# Side-chain changes in a minibinder against a hemerythrin-like protein

The target is a hemerythrin-like metal-binding protein from Nitratidesulfovibrio, and the sequence used here may be a single domain of it. The site is a mostly helical surface, bordered by loops and the target's N-terminus. The binder is a 94-residue minibinder that meets it with its first and third helices.

Target sequence: MRHVEWSNRFSVGIPELDAQHARIIELLNDMAEAAASPEDGSRLRAVLSGLKAHAAAHFSAEEAVVGQVSPELLTFHQGEHLKFLSRVREFTLALDADAHPPMLPLEMFHFLKSWFEDHILGVDMQYAARLRHGFDEARGPAAGTDSDPSA

Starting binder sequence: SRQIREQTAFLIAMFENVFNYAVYLARRDVRERGLSDGALRAVDRVARRDRRRLRRFLRRLRAEPGPDEDRVVERFRRFHQRFLAALRRALAQD

Structure prediction before any mutation:
């Protein structure tokens, strides 16, 4: 069952990052399946652990790109990524308890889905726009002002 | 569309699982704390009543064309909070 579907609206224009985003979306759908089966508490923890590892690796690769393309956005991206990892740590601790709150799997999936959708479509598009603008400047140097007033 | 129906089916499964796990934990708590058979019967009465309420909630959700996920989850959160309060009262009976 697909609860998040990849489409070109998620593309940031960098194939490696797009592939990592697509992989994270696959893991979100795995999380949804695990969350729908409460007797699979160990499976839910395993999927969350895998998502955390892939997200952390993706954040590192993304921050390197942001630092090169839009260094003024780097601190904000790092802050958002740290908030995400902090929330995942909270979920991990709650799942490791003898019994977790009944709403936890639903709240966890809802948060993760919403966070990644908002992050990719909103936050990541800021550096993606700078990357596209940089290419346009290189090809058509008629005006440097295109890069300043709207960013 | 197919994706909207699949999202609704997923939410329904999640809401049923949340409900069932809460009942399981309440029944486990009765046994682990050595509470009375009266407490167990009170938990089961709350569970039966609120399962009927859950079924009505889920029927309305199935009938909605393209439900807003955020609003549906918030509606369920309020249902669940009331349900947990009723379970807690049942566990407090002797």
């Amino acid at each position: 069952m697909r609860h998040v579907e990849w489409s070109n609206r998620f593309s940031v224009g960098i194939p490696e990052l797009d592939a990592q985003h697509a992989r994270i979306i696959e893991l979100l759908n795995d999380m949804a399946e695990a969350a729908a089966s409460p007797e699979d508490g160990s499976r839910l923890r395993a999927v969350l652990s895998g998502l955390k590892a892939h997200a952390a690796a993706h954040f590192s690769a993304e921050e390197a790109v942001v630092g090169q393309v839009s260094p003024e956005l780097l601190t904000f991206h790092q802050g958002e990524h740290l908030k995400f990892l902090s929330r995942v740590r909270e979920f991990t601790l709650a799942l490791d308890a003898d019994a977790h709150p009944p709403m936890l799997p639903l709240e966890m999936f809802h948060f993760l889905k919403s966070w990644f959708e908002d992050h990719i479509l909103g936050v990541d598009m800021q550096y993606a726009a700078r990357l596209r603008h940089g290419f346009d400047e290189a090809r058509g140097p008629a005006a440097g002002t295109d890069s300043d007033p709207s960013a | 569309s197919r994706q909207i129906r699949e999202q609704t089916a997923f939410l329904i499964a999640m809401f049923e699982n949340v409900f069932n796990y809460a009942v399981y934990l309440a029944r486990r708590d009765v046994r682990e704390r050595g509470l009375s058979d009266g407490a167990l019967r009170a938990v089961d009465r709350v569970a039966r009543r609120d399962r009927r309420r859950l079924r009505r909630f889920l029927r309305r959700l199935r009938a909605e064309p393209g439900p807003d996920e955020d609003r549906v989850v918030e509606r369920f959160r309020r249902f669940h909070q009331r349900f947990l309060a009723a379970l807690r009262r049942a566990l407090a009976q002797d």

On the target, the site runs from A32, A35 and A36 across a hydrophobic patch of P102, M103 and L106 to the polar side chains of E107, H110 and K113. Every structure and every effect on binding described here is predicted by computation, not measured. Mutations are always in the binder, and each variant is built on the best design so far and compared with it.

## 1. Y21Q+H80L

Binder Y21, on helix 1, rests against target H100 and P102. Binder H80, on helix 3, lies against target P102 and M103. Against the target, Y21Q+H80L makes for a much worse predicted binder, and the starting design stays.

Q21 has no lasting contact with the target, and L80 keeps only target M103. A flat aromatic ring is a good partner for proline, so exchanging tyrosine for a flexible amide plausibly costs useful packing. This variant cannot divide the loss between the two mutations.

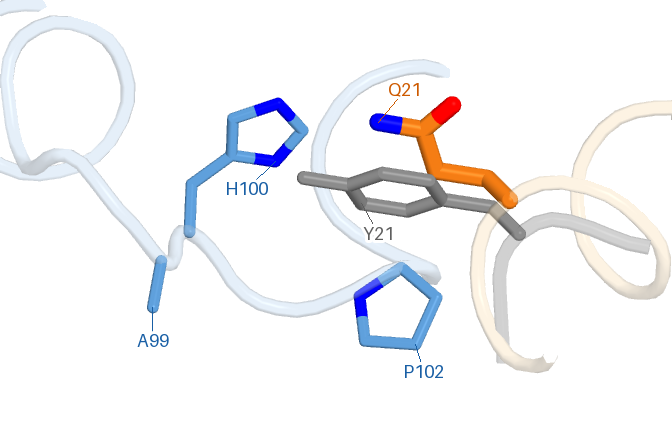
Y21Q is shown with the old side chain in gray, the new one in orange, and target A99, H100 and P102 in blue. In every panel, a dashed line is a polar contact in that particular model; only those that persist from model to model count as bonds in the text.

## 2. N17L+E69W

On helix 1, binder N17 hydrogen-bonds to the backbone of target A36 and touches P38. On helix 3, binder E69 leans on target H110 and forms a salt bridge with K113. In the presence of N17L+E69W, modelled binding appears greatly diminished, and neither mutation is kept.

The binder cannot be placed reliably on the target, so there are no new contacts to read. Leucine has no side-chain hydrogen bond to offer, and tryptophan is bulky and uncharged. Either change could remove a polar anchor.

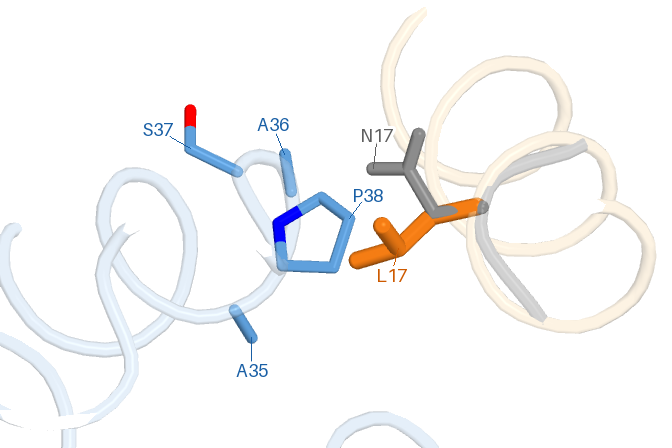
N17L is laid onto the earlier design's pose, beside target A35, A36, S37 and P38.

## 3. D44N+L84E

Binder D44 sits on helix 2 and L84 on helix 3, neither in sustained contact with the target. Variant D44N+L84E leads to a predicted affinity gain and becomes the best design so far.

N44 still makes no regular contact, and E84 only grazes target P102. The contacts do not explain the gain, and neither mutation can be credited alone.

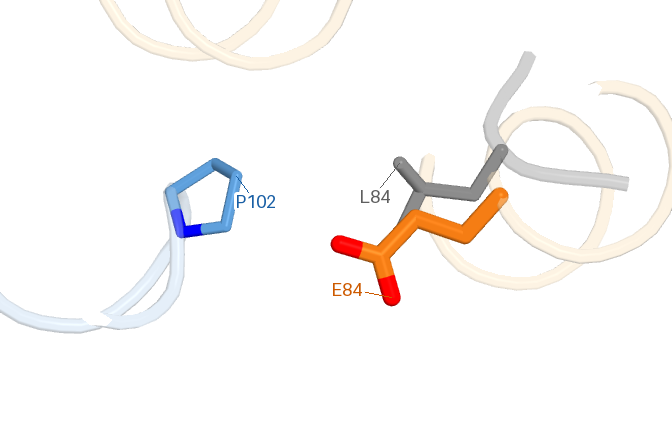
L84E is shown beside target P102.

## 4. H80M

Binder H80 contacts target P102 and M103 from helix 3. The prediction flags H80M as possibly having no effect on affinity, and the histidine stays.

M80 holds on to target M103 but lets go of P102, against which binder E84 now settles. Position 80 seems not to need the imidazole ring in this background, perhaps because its neighbor makes up the packing.

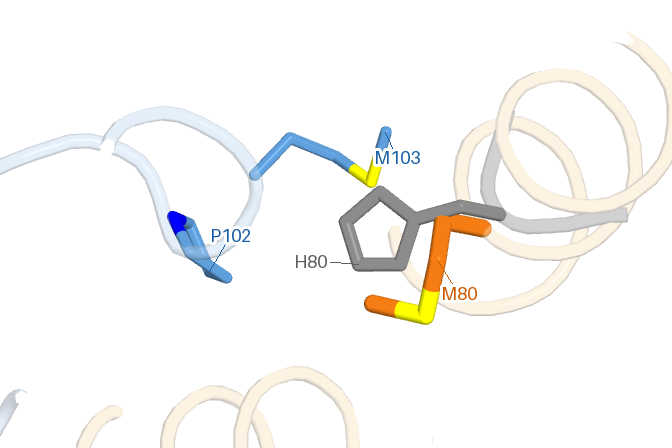
H80M is shown with target P102 and M103.

## 5. L25E+R77M

Binder L25, on helix 1, covers part of target P102. Binder R77, on helix 3, lies along target M103 and forms a salt bridge with E107. The L25E+R77M mutant is classed, by prediction, as strongly affinity-reducing and is set aside.

No trustworthy pose emerges. Glutamate would bring a charge to a nonpolar proline ring, while methionine would leave target E107 without its positive partner. Either or both could account for the loss.

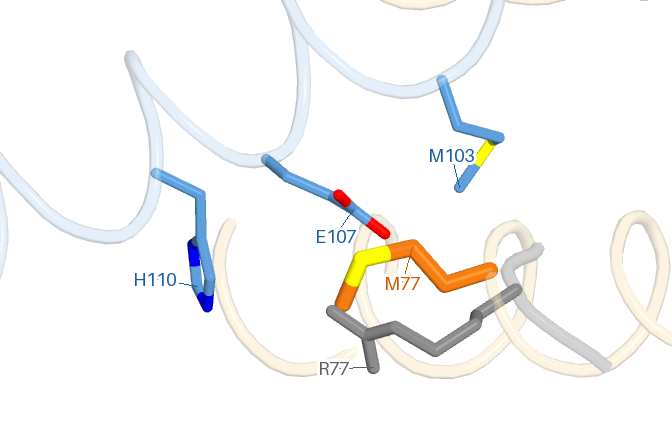
R77M is shown with target M103, E107 and H110.

## 6. N17Y+E69S

Binder N17 bonds to the backbone of target A36 and touches P38. In the best design so far, binder E69 both packs and hydrogen-bonds with target H110, alongside its salt bridge to K113. N17Y+E69S is expected to make a worse binder against the target and is not carried forward.

Y17 lies against target S37 and P38 without the backbone bond. S69 only brushes target H110 and has no charge to pair with K113. The tyrosine's packing apparently does not offset the polar interactions lost at the two positions.

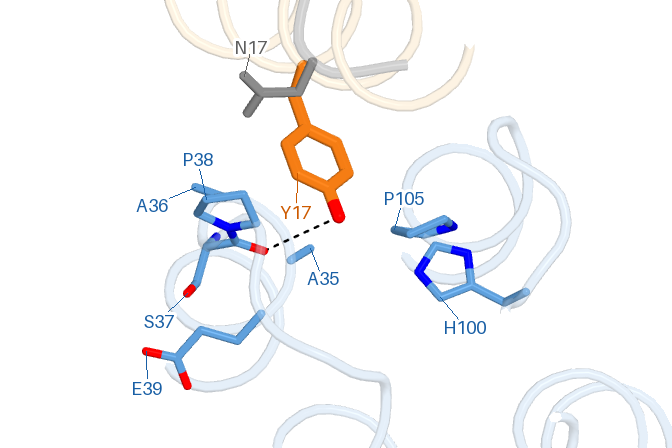
N17Y is shown with target A35 through E39, H100 and P105.

## 7. E6Y+V73S

Binder E6, early in helix 1, just reaches target M1, and binder V73, on helix 3, sits against target H110. With E6Y+V73S present, computed binding appears diminished, so the best design so far stands.

The binder shifts on the target. Y6 nestles among target H3, V4, N29, A32, F109 and K113, while S73 stays against target H110 and adds a hydrogen bond to it. Binder R2 gains a salt bridge to target E117, and binder Q3 a hydrogen bond to target R9. In exchange, binder F10 leaves target F109 and binder E69 leaves target H110. The new contacts may come at the price of a better overall fit, though the cause cannot be assigned to one mutation.

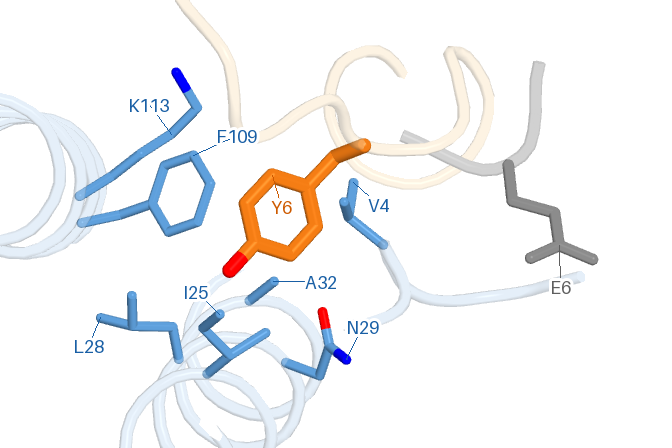
E6Y is shown with the old binder laid onto the new pose, among target residues including V4, N29, A32, F109 and K113.

## 8. N17M+L25I

Both mutations fall on binder helix 1, where N17 engages the target's A36 backbone and P38, and L25 rests on target P102. Variant N17M+L25I gives a large predicted affinity loss and is dropped.

M17 finds no stable contact, I25 merely skims target A99, and the salt bridge from binder R28 to target D98 disappears. This stretch of helix seems to loosen. Methionine cannot replace the amide's hydrogen bond, and isoleucine, branched closer to the backbone, may not reach the proline as leucine does.

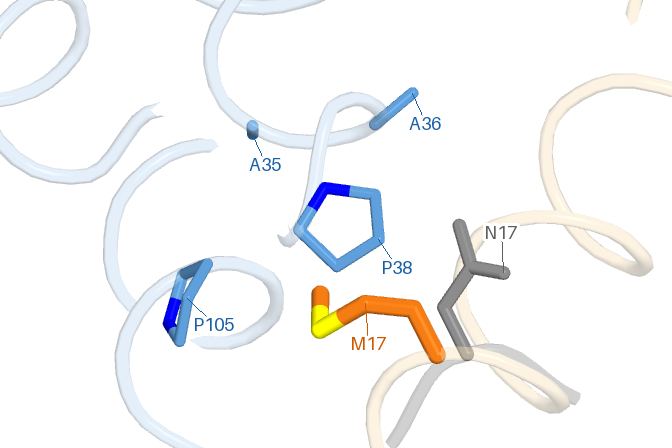
N17M is shown with target A35, A36, P38 and P105.

## 9. E69Q+E84R

On helix 3, binder E69 engages target H110 and K113, while binder E84 lightly touches target P102. E69Q+E84R is flagged for a possible loss of predicted affinity, and both glutamates stay.

Q69 retains only a glancing contact with target K113, and R84 has no regular partner. Glutamine is close to glutamate in shape, so the lost salt bridge suggests that charge matters at position 69. The charge reversal at position 84 may contribute too.

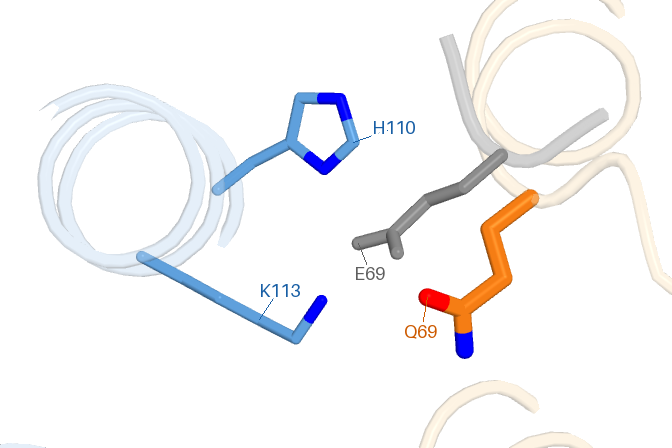
E69Q is shown with target H110 and K113.

## 10. M14F

Binder M14, on helix 1, fits among target A35, A36, P105 and L106. The M14F mutant is computed to be affinity-reducing, and methionine is retained.

F14 keeps target A35, P105 and L106 but loses A36. Both side chains are hydrophobic, so the likely difference is shape: a flexible chain can follow this surface more closely than a rigid ring.

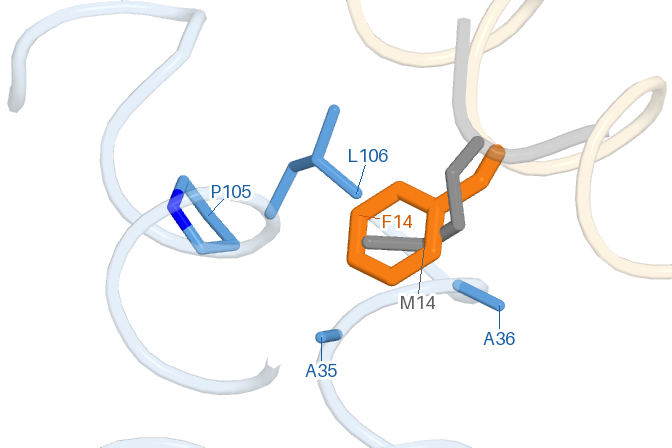
M14F is shown among target A35, A36, P105 and L106.

## 11. N17M

Binder N17, with its hydrogen bond to the target's A36 backbone and its contact with P38, is now changed alone. Against the target, N17M makes for a far worse binder in the prediction and is not kept.

M17 lies against target A35, A36 and P38, but the hydrogen bond is gone. This mutation is enough for a large loss without the L25I of variant 8. Together with the leucine and tyrosine variants, it suggests that nonpolar contact is a poor substitute for an amide bonded to the target's backbone.

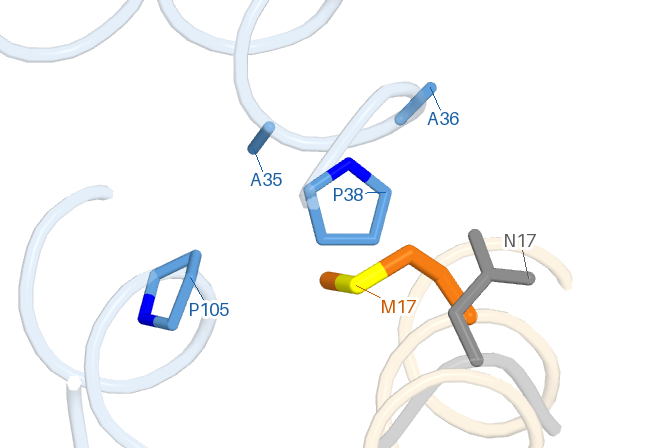
N17M is shown beside target A35, A36, P38 and P105.

## 12. F15H+A22L

On helix 1, binder F15 meets target L106 and binder A22 sits against target P102. In the presence of F15H+A22L, predicted binding appears sharply diminished, and the pair is discarded.

The pose is too uncertain to interpret. Histidine would put a more polar ring against a hydrophobic side chain, and leucine may be too large for the space alanine occupies beside the proline. The two effects are not separated.

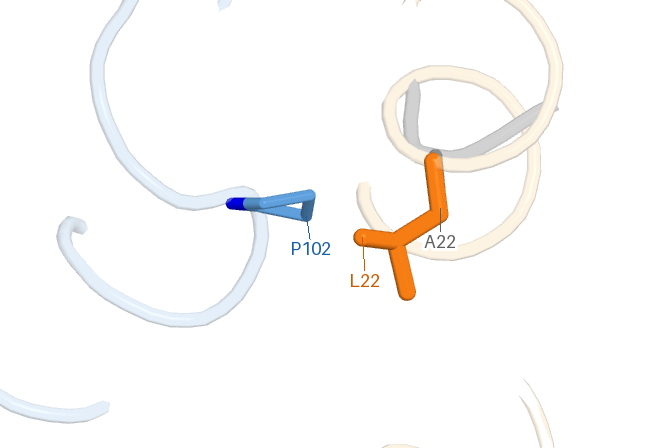
A22L is laid onto the earlier design's pose, next to target P102.

## 13. E16R+Y24S

Binder E16 and Y24 are on helix 1, but neither touches the target consistently. Variant E16R+Y24S yields a gain in predicted affinity and becomes the best design so far.

R16 and S24 make no lasting contact either. Elsewhere, binder Y21 gains a hydrogen bond to the backbone of target H100, while binder E69 loses its hydrogen bond to target H110. A small adjustment in how helix 1 sits is possible, but the contacts offer no direct explanation.

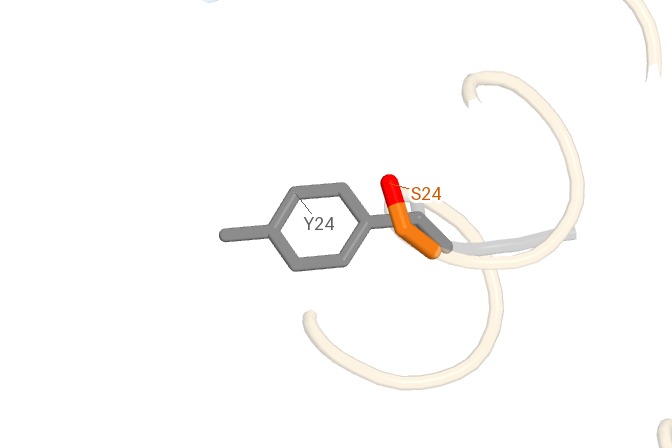
Y24S is shown with no target residue close enough to be drawn.

## 14. E6D

In the best design so far, binder E6 rests against target M1. The flag on E6D is a possible lack of any change in computed affinity, and glutamate stays.

D6 touches target M1 just as its predecessor does. With the charge and the contact preserved, a shorter side chain seems to matter little at this edge of the interface.

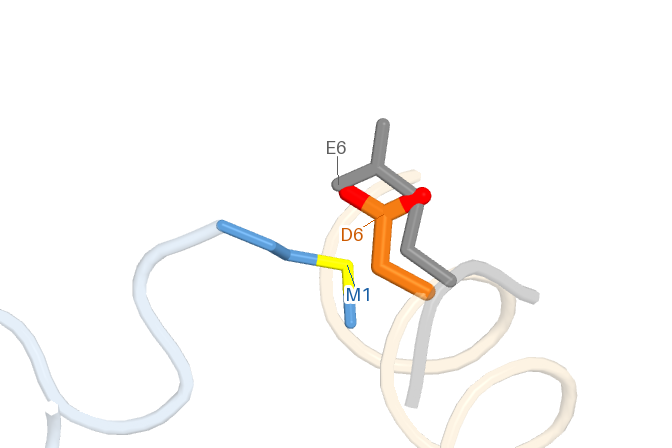
E6D is shown beside target M1.

## 15. F10T

Binder F10, on helix 1, lies against target H3, A32 and F109. The F10T mutant is classed as affinity-enhancing in the prediction and is carried forward.

T10 keeps only target H3, but its neighbors engage. Binder Q3 meets target E5, binder Q7 hydrogen-bonds to the backbone of target H3, and binder A13 reaches target A36. Binder N17 gives up its contact with target P38. The smaller side chain probably lets the start of helix 1 settle closer to the target than the phenyl ring allows.

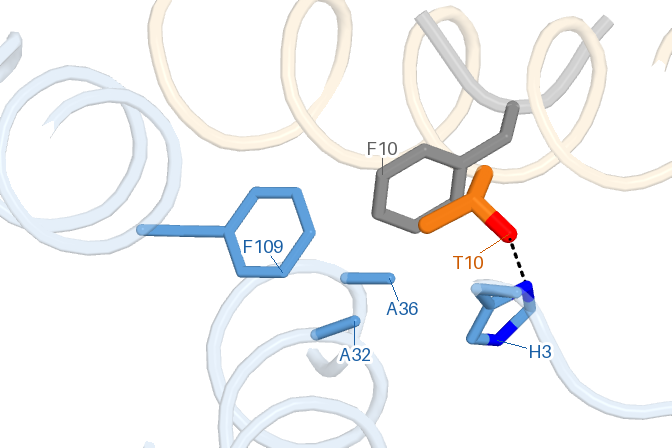
F10T is shown with target H3, A32, A36 and F109.

## The resulting design

The overall best design is variant 15, which carries F10T+E16R+Y24S+D44N+L84E. It is predicted to bind far better than the starting design, and its interface is modelled with confidence.

Final binder sequence: SRQIREQTATLIAMFRNVFNYAVSLARRDVRERGLSDGALRAVNRVARRDRRRLRRFLRRLRAEPGPDEDRVVERFRRFHQRFEAALRRALAQD

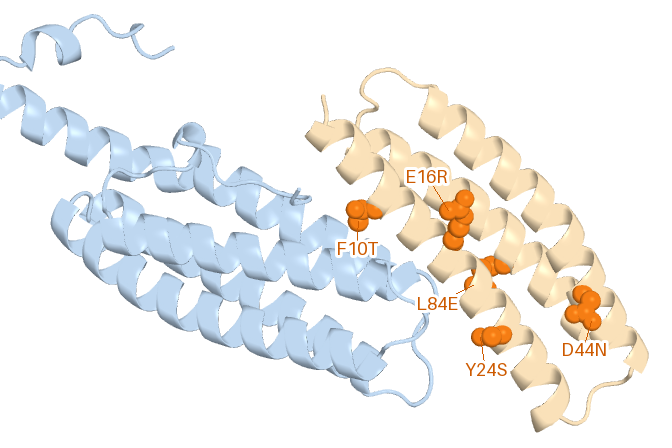
The whole final complex is shown with the target in pale blue, the binder in pale orange, and the side chains that differ from the start as orange spheres.

## What this target wants from a binder

The predictions favor close-fitting, largely nonpolar cover for target P102, M103 and L106. Binder M14, F15, V18, Y21, A22 and L25 supply it from helix 1, with F76 and H80 joining from helix 3. Position 14 does better with flexible methionine than with phenylalanine, while position 80 accepts histidine or methionine. Paired mutations suggest keeping phenylalanine at 15, tyrosine at 21, a small residue at 22 and leucine at 25.

Around that patch, the predictions favor specific polar partners. The clearest is binder N17, whose amide bonds to the backbone of target A35, A36 and S37 in the final model. Binder E69, R77 and R28 pair with target K113, E107 and D98 respectively, though none is tested alone. Near the target's N-terminus, threonine is preferred to phenylalanine at binder position 10, and either acidic residue serves at position 6. Binder R16, S24, N44 and E84 come with predicted gains, but have no clear contact role.

The changes to avoid, by these predictions, are trading the amide at position 17 for a hydrophobic or aromatic group, removing the salt-bridge charges, and adding polarity or bulk where helix 1 meets the hydrophobic patch. A large side chain that touches more of the target does not necessarily improve predicted binding.